The target is an immunity protein 35 domain-containing protein from Streptomycetaceae, or possibly one domain of it. Its binding site consists mostly of loops, with contributions from helices and strands.

Target sequence: MLTEEDARRLVLAEIDAVRDRVEYDLEIQQVEALPFGWIFYWGAVRDGRRGQRPPLGGNGPFLVDRENERLIGLPTCAPVARQIADYERRLRREAHARNLAAKQAAQQCGTAPPPSATEST

The starting minibinder, 83 residues long: MSEEEKKIIEELSPKVIEVLKKRKSEAEEIEIIEAHLLKSDPNFNEYLLWAKIKYKEEPNQLINFVIVRKKKSGEFEIEFLFP

A model of the two together, with the target as the first chain:
Amino acid sequence: MLTEEDARRLVLAEIDAVRDRVEYDLEIQQVEALPFGWIFYWGAVRDGRRGQRPPLGGNGPFLVDRENERLIGLPTCAPVARQIADYERRLRREAHARNLAAKQAAQQCGTAPPPSATEST
Amino acid sequence: MSEEEKKIIEELSPKVIEVLKKRKSEAEEIEIIEAHLLKSDPNFNEYLLWAKIKYKEEPNQLINFVIVRKKKSGEFEIEFLFP
């Protein structure tokens, strides 16, 4: 399970890999906590700090899952809030699939499925 | 922003925006706000473009970095660093 500091290090490594392509200093600009992890907004450090700041969300923020340690660069093809909701739906689908697989394996072996987050119908 | 950068933005924007709109079909607006020459080569110039992408319900500006290689023929290739 990642800490926020661990997640930050992963994101910094990802944006550092882009730095040579864009020839700008890059930084994490904002972190938002989510139930499953964090979202990191990043962008170019600007010399125009005299009354101007870079917008939040450079090349799409990074989403980091605390438990499965997944790091996802969110595309800029949809609003960020919608993409977060889509990811939460993905997590629910994955949990349902794991519960179904465990239930089916227990039926094949003649054992009851382990007590876990109960699948709703 | 230099006059040359403004001219490059004006030249490249129509095609780059066309390609971006296919990838960002729900975007309300796409604007190329900066262009920077990264590399000059006898065969092509390579530019970094900043594309601002606006969605109706997105409070933040989403910026997409786009690499464009303009060949001497006038043809250009577009590369996206992130989806």

All structures here are predicted, and each effect comes from comparing modelled interfaces, with nothing measured. Each step makes one or more mutations in the template, the best binder design so far.

The first step mutates I to N at position 53, in the binder's second strand, and the model finds binding about equally likely. Both side chains only graze the target's T76, so there is probably little to gain or lose here. The template is unchanged.

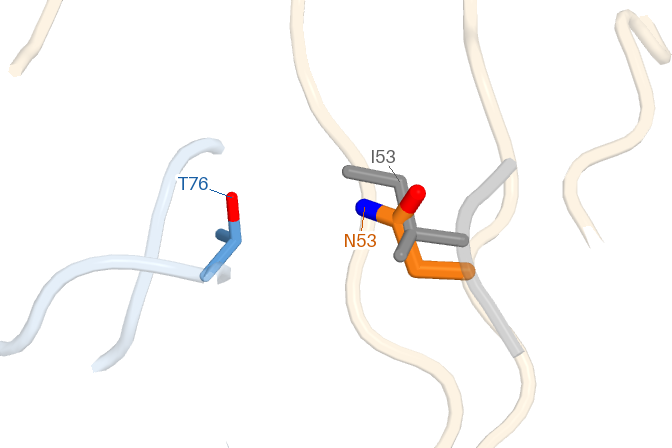
I to N at position 53 beside target T76, with the old side chain gray, the new one orange and the target blue. These views use one predicted model apiece and draw its polar contacts as dashes; the text follows the consensus of the predictions, so the two can differ.

With L to H at position 62, in the third strand, the model judges binding far less likely. Leucine rests against the target's T76, whereas the histidine variant cannot be placed reliably on the target. A polar ring may be a poor substitute for an aliphatic chain here, and leucine stays.

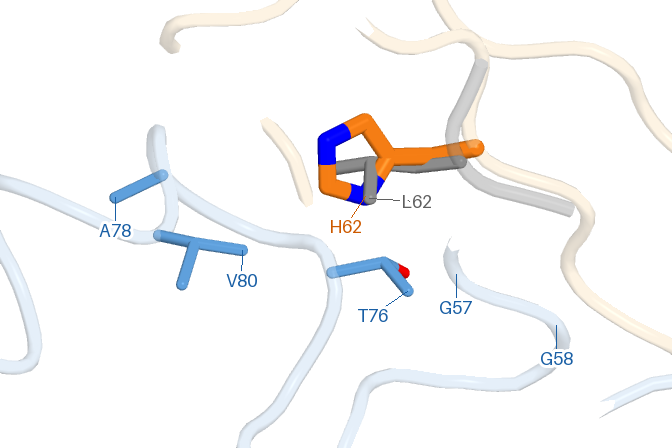
L to H at position 62, overlaid on the template's pose, with target G57, G58, T76, A78 and V80.

P to V at position 83, the binder's last residue, makes binding less likely by the model. Proline lies against the target's P75, and with valine the binding arrangement becomes uncertain. The rigid ring, which is retained, may help to seat the end of the chain.

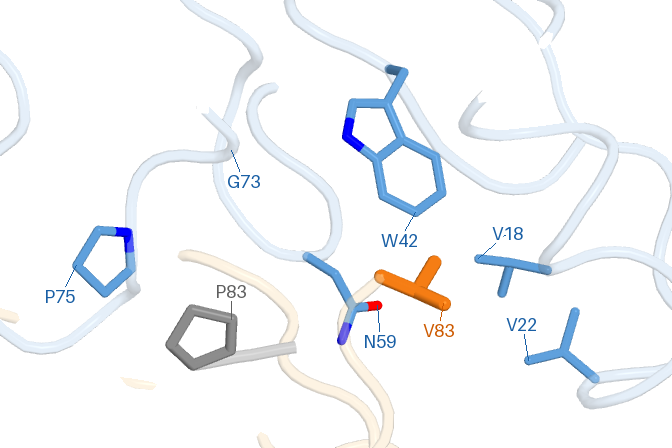
P to V at position 83, overlaid on the template's pose, with target V18, V22, W42, N59, G73 and P75.

Combining I to A at position 67 with F to Q at position 82 gives a design predicted to be far less likely to bind. In the template, I67 of the third strand only brushes the target's R21, while F82 of the terminal loop covers the target's V18, W42 and N59. The variant has no dependable placement and is dropped. A polar amide probably suits that largely hydrophobic patch poorly, although the two effects cannot be separated.

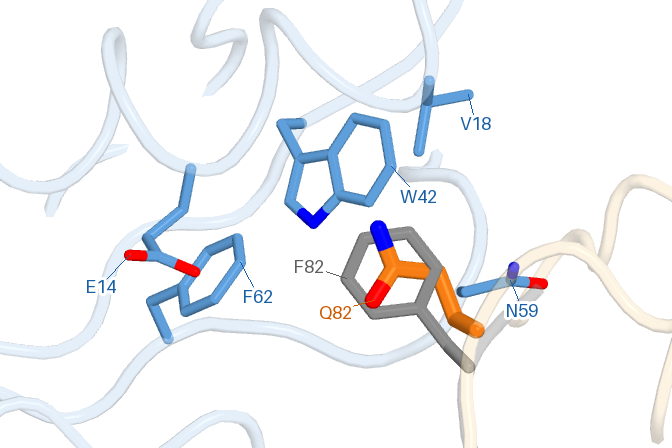
F to Q at position 82, with target E14, V18, W42, N59 and F62.

The next step pairs E to K at position 79 with F to K at position 82, and the modelled likelihood of binding again falls steeply. E79, in the binder's fourth strand, forms a salt bridge with the target's R21. The variant's contacts are uncertain, but one lysine could repel that arginine and the other would bring charge to the hydrophobic patch. Neither is kept.

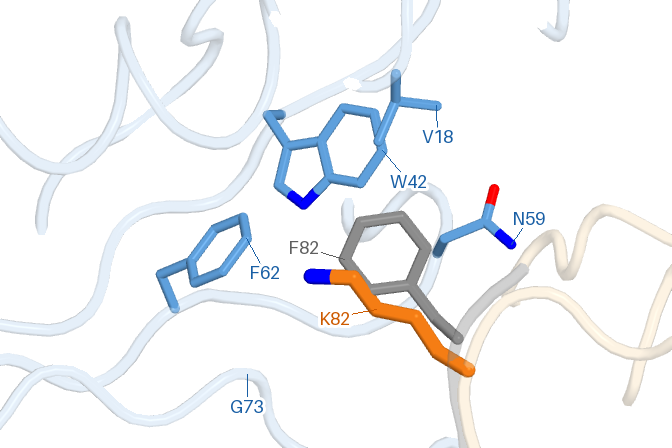
F to K at position 82, overlaid on the template's pose, with target V18, W42, N59, F62 and G73.

After L to A at position 81, in the terminal loop, the design is less likely to bind according to the model. Leucine leans on the target's R21, whose long side chain offers a nonpolar surface below its charged tip. Alanine is probably too short to do the same, and the variant, lacking a reliable placement, is set aside.

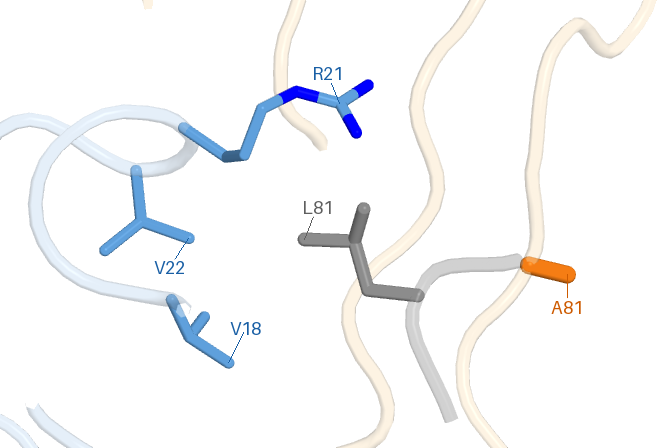
L to A at position 81, overlaid on the template's pose, with target V18, R21 and V22.

L to I at position 81 makes predicted binding far less likely. Again, leucine's contact with the target's R21 gives way to an uncertain complex. Isoleucine matches leucine in size but branches nearer the backbone, which suggests that shape matters as well as bulk. The starting design remains the template.

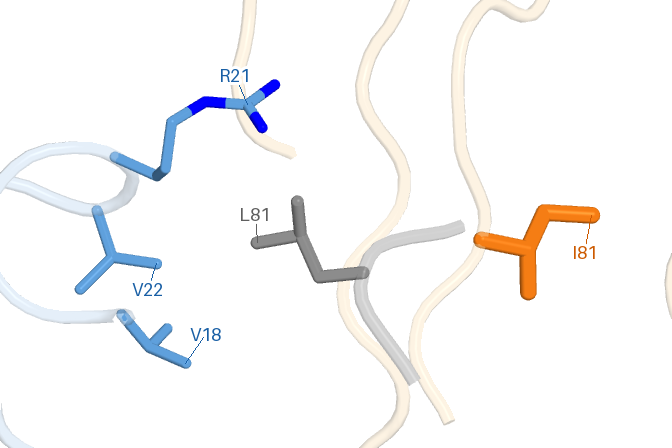
L to I at position 81, overlaid on the template's pose, with target V18, R21 and V22.

Mutating E to D at position 58, in a binder loop, raises the modelled likelihood of binding. Aspartate preserves glutamate's contacts with the target's P79 and V80 and its hydrogen bond to the V80 backbone, and adds one to the backbone of target A81. The shorter chain may hold its carboxylate better against the start of this helix, where backbone amides are exposed. Nearby, the binder's E57 gains contact with target P79 and a salt bridge with target R82, and the binder's L62 reaches target V80. This design becomes the template.

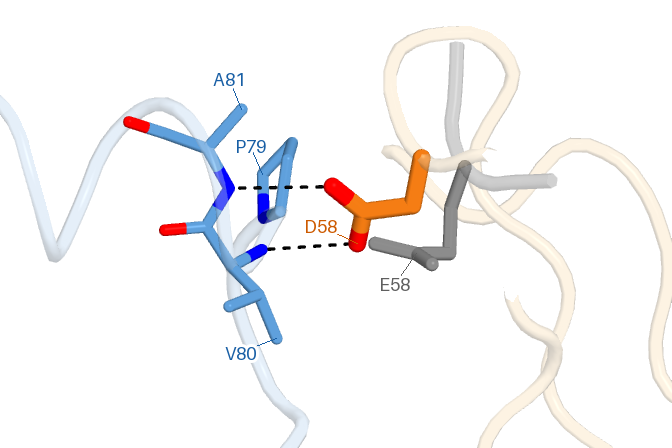
E to D at position 58, with target P79, V80 and A81.

L to Q at position 38 together with F to W at position 65 makes binding more likely, by the model. In the first strand, leucine only skims the target's R21, V22 and E23, whereas glutamine hydrogen-bonds to the R21 backbone and rests on E23. In the third strand, tryptophan keeps phenylalanine's contacts with target V22, L26 and N59 and extends to W42 and A44, apparently filling the hollow more fully. Either mutation could account for the gain, which comes although the binder's D58 loses its hold on target V80. Both are carried forward.

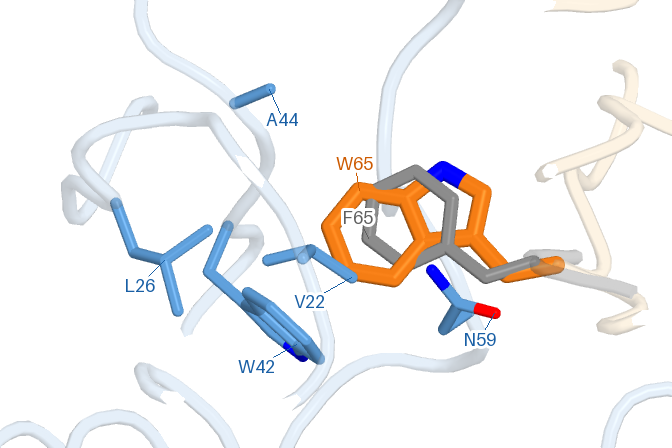
F to W at position 65, with target V22, L26, W42, A44 and N59.

Three mutations follow, Q to I at position 38, D to S at position 58 and W to F at position 65, and the model rates the result far less likely to bind. No trustworthy complex emerges. Isoleucine cannot make glutamine's hydrogen bond to target R21, serine offers less to target P79, and phenylalanine covers less of the hollow. Their shares in the loss are unknown, and the template stands.

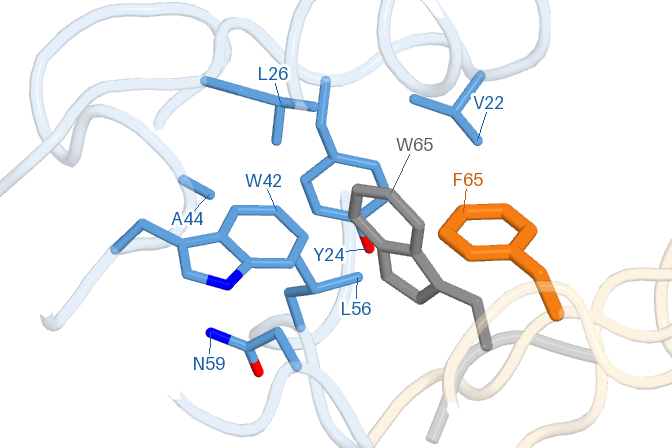
W to F at position 65, with target V22, Y24, L26, W42, A44, L56 and N59.

With Q to Y at position 38 and R to E at position 69, predicted binding is far less likely. Tyrosine retains glutamine's contacts, adds a hydrogen bond to the backbone of target V22, and lies along target R21 and V22. In the third strand, replacing R69 removes a like charge near target R21, but glutamate finds no lasting partner. These contacts do not explain the loss, though the binder also shifts on the target. The pair is discarded.

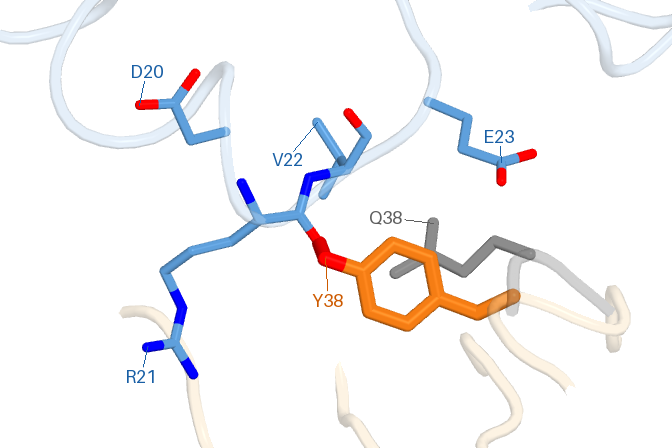
Q to Y at position 38, with target D20, R21, V22 and E23.

A step combining K to Q at position 24, N to Q at position 64 and F to M at position 82 leaves the design more likely to bind, by the model. In a binder loop, lysine hydrogen-bonds to target T76 and lies against T76 and C77; glutamine bonds to the T76 backbone and still meets C77. Q64, in the third strand, reproduces asparagine's hydrogen bond and packing with target T76. Methionine gives up phenylalanine's contacts with target V18, W42 and N59 and only grazes P75. Elsewhere, the binder's W50 gains a hydrogen bond to target Y24, while its Y55 loses contacts with target T76 and C77. This mixed picture singles out no cause, and all three mutations enter the template.

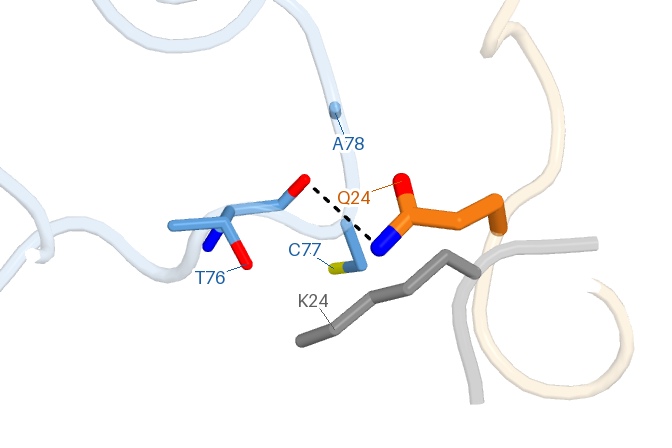
K to Q at position 24, with target T76, C77 and A78.

L to Y at position 49, in the second strand, increases the predicted likelihood of binding. Neither residue has a steady target contact, so the effect is presumably indirect, perhaps through the binder's own packing. The binder's H36 regains target Y24 and its Y55 regains target T76 and C77, while its L48 and W50 lose contact with target Y24 and R46, respectively. Tyrosine is adopted.

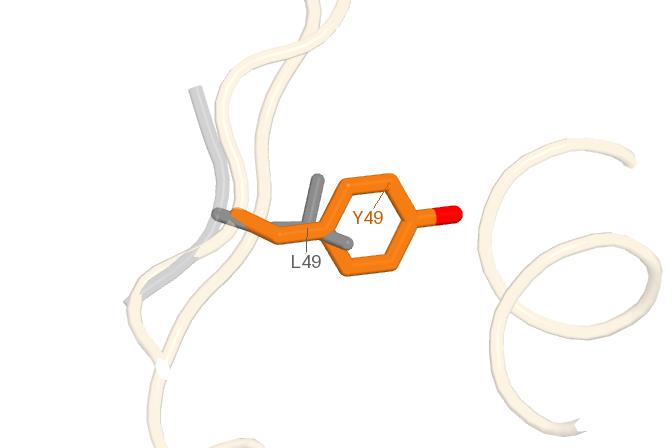
L to Y at position 49, with no target residue close enough to draw.

For L to V at position 48, in the same strand, the model makes binding far less likely. Leucine presses against the target's V22, whereas the shorter valine only brushes Y24. The binder's E57 and D58 also lose contacts with target P79 to A81, suggesting that lost reach here unsettles other parts of the interface. Leucine is retained.

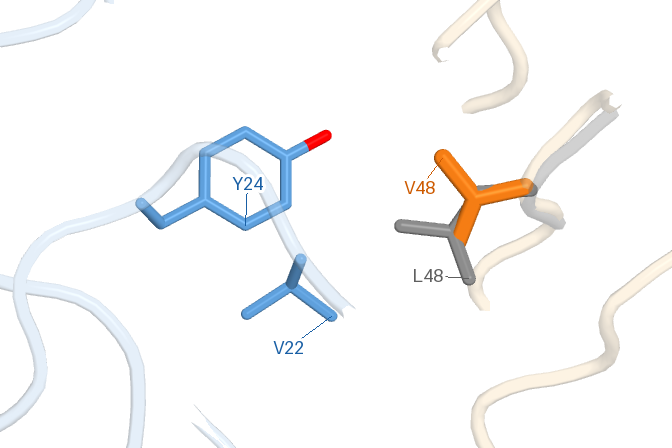
L to V at position 48, with target V22 and Y24.

W to Y at position 50, further along that strand, lowers the modelled chance of binding. Tryptophan spans the target's Y24 and A44, but tyrosine meets only Y24. New contacts from the binder's Q64 and W65 apparently do not make up for the smaller ring, and tryptophan stays.

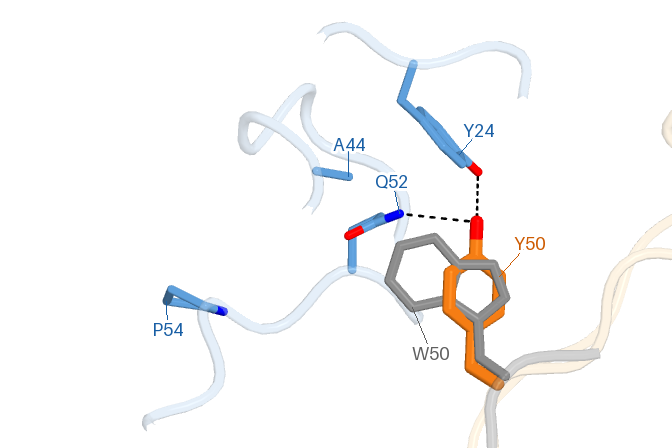
W to Y at position 50, with target Y24, A44, Q52 and P54.

Mutating W to L at position 65 yields a design far less likely to bind in the model. Tryptophan now touches the target's V18, V22, L26, W42 and N59, while leucine makes only glancing contact with N59. The binder's E57 and D58 lose contacts too, and gains near its C-terminus do not compensate. This single mutation supports the need for a large ring in the hollow, and the template keeps W65.

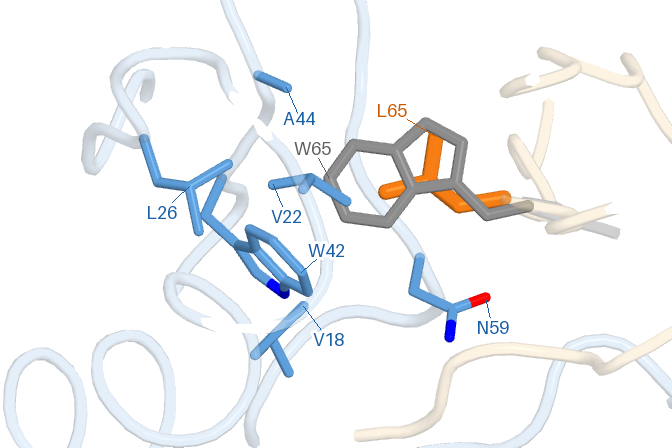
W to L at position 65, with target V18, V22, L26, W42, A44 and N59.

Q to T at position 61 with L to H at position 62 makes binding far less likely, by the model. Loop position 61 is peripheral with either residue. Leucine bridges the target's T76 and V80, whereas histidine holds only T76, and the binder's E57 and D58 again lose contacts. Histidine is the likelier cause, given its earlier effect alone. Neither mutation is adopted.

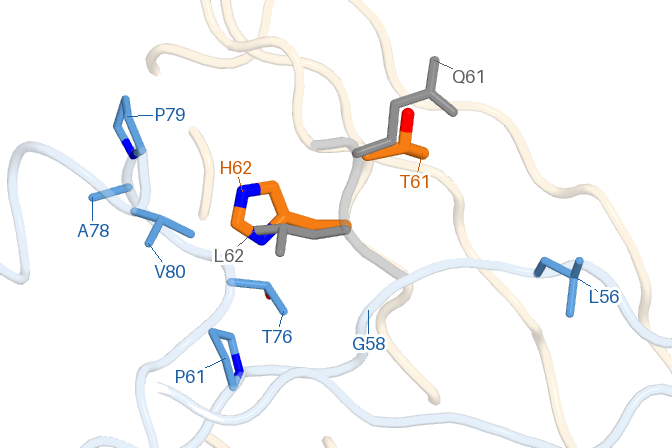
L to H at position 62 and Q to T at position 61, with target L56, G58, P61, T76, A78, P79 and V80.

M to W at position 82 leaves the predicted likelihood of binding essentially level. In this template, methionine sits against the target's V18, W42 and F62; tryptophan does the same and adds G60. The patch seems to tolerate extra hydrophobic bulk without rewarding it, and methionine remains.

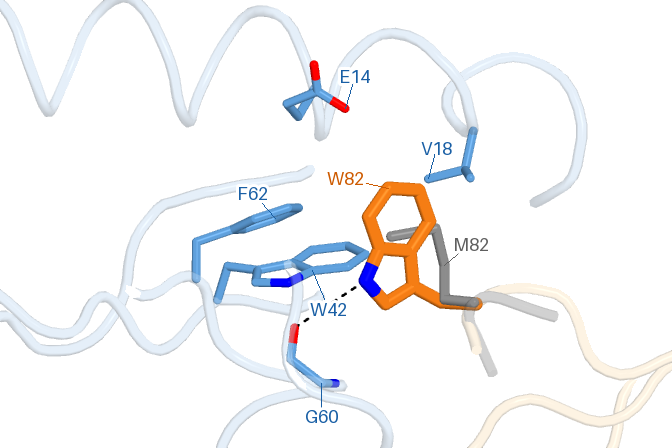
M to W at position 82, with target E14, V18, W42, G60 and F62.

With Q to V at position 38 and D to S at position 58, the model finds binding less likely. Valine still touches the target's E23 but loses the hydrogen bond to the R21 backbone, and serine retains none of aspartate's contacts with target P79, V80 and A81. Either loss could outweigh a new salt bridge between binder E46 and target R21, and the template is unchanged.

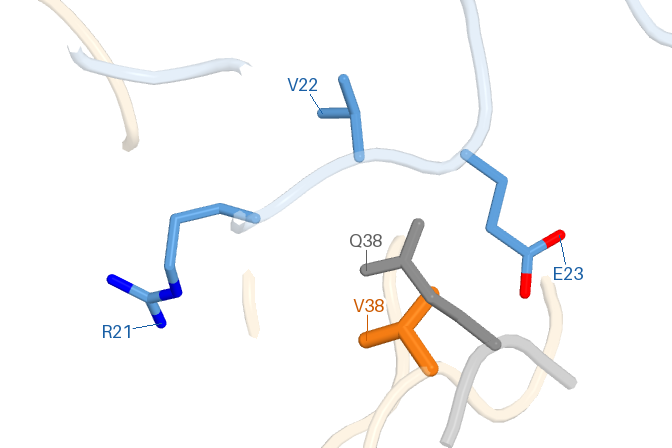
Q to V at position 38, with target R21, V22 and E23.

The best design overall therefore carries Q24, Q38, Y49, D58, Q64, W65 and M82. By the model, it is far more likely to bind than the starting design, and its interface is predicted with confidence.

Final sequence: MSEEEKKIIEELSPKVIEVLKKRQSEAEEIEIIEAHLQKSDPNFNEYLYWAKIKYKEDPNQLIQWVIVRKKKSGEFEIEFLMP

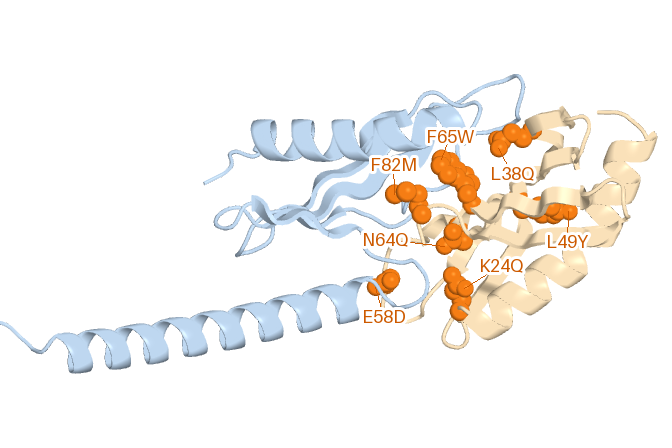
The final complex, with the target pale blue, the binder pale orange and side chains that differ from the start as orange spheres.

Against this target, the predictions favor a binder that covers the hydrophobic surface around the target's V18, V22, Y24 and W42 with side chains of sufficient reach. That means tryptophan at binder positions 65 and 50, leucine at 48, and a large nonpolar residue such as methionine or tryptophan at 82. The target's R21 is met by binder L81, by a salt bridge from E79 and by a hydrogen bond from Q38 to its backbone. Along the target's P75 to A81, the favored binder has proline at 83, leucine at 62, hydrogen-bonding side chains at 24, 55 and 64, and a short carboxylate at 58 for the start of the helix. Tyrosine at binder position 49 appears to help indirectly.

The predictions argue against smaller side chains at binder positions 48, 50 and 65, histidine at 62, alanine or isoleucine at 81, and valine at 83. Less directly, since the evidence comes from combined mutations, they also disfavor polar or charged residues at 82, a positive charge at 79, and giving up the hydrogen bonds that positions 38 and 58 make to the target's backbone.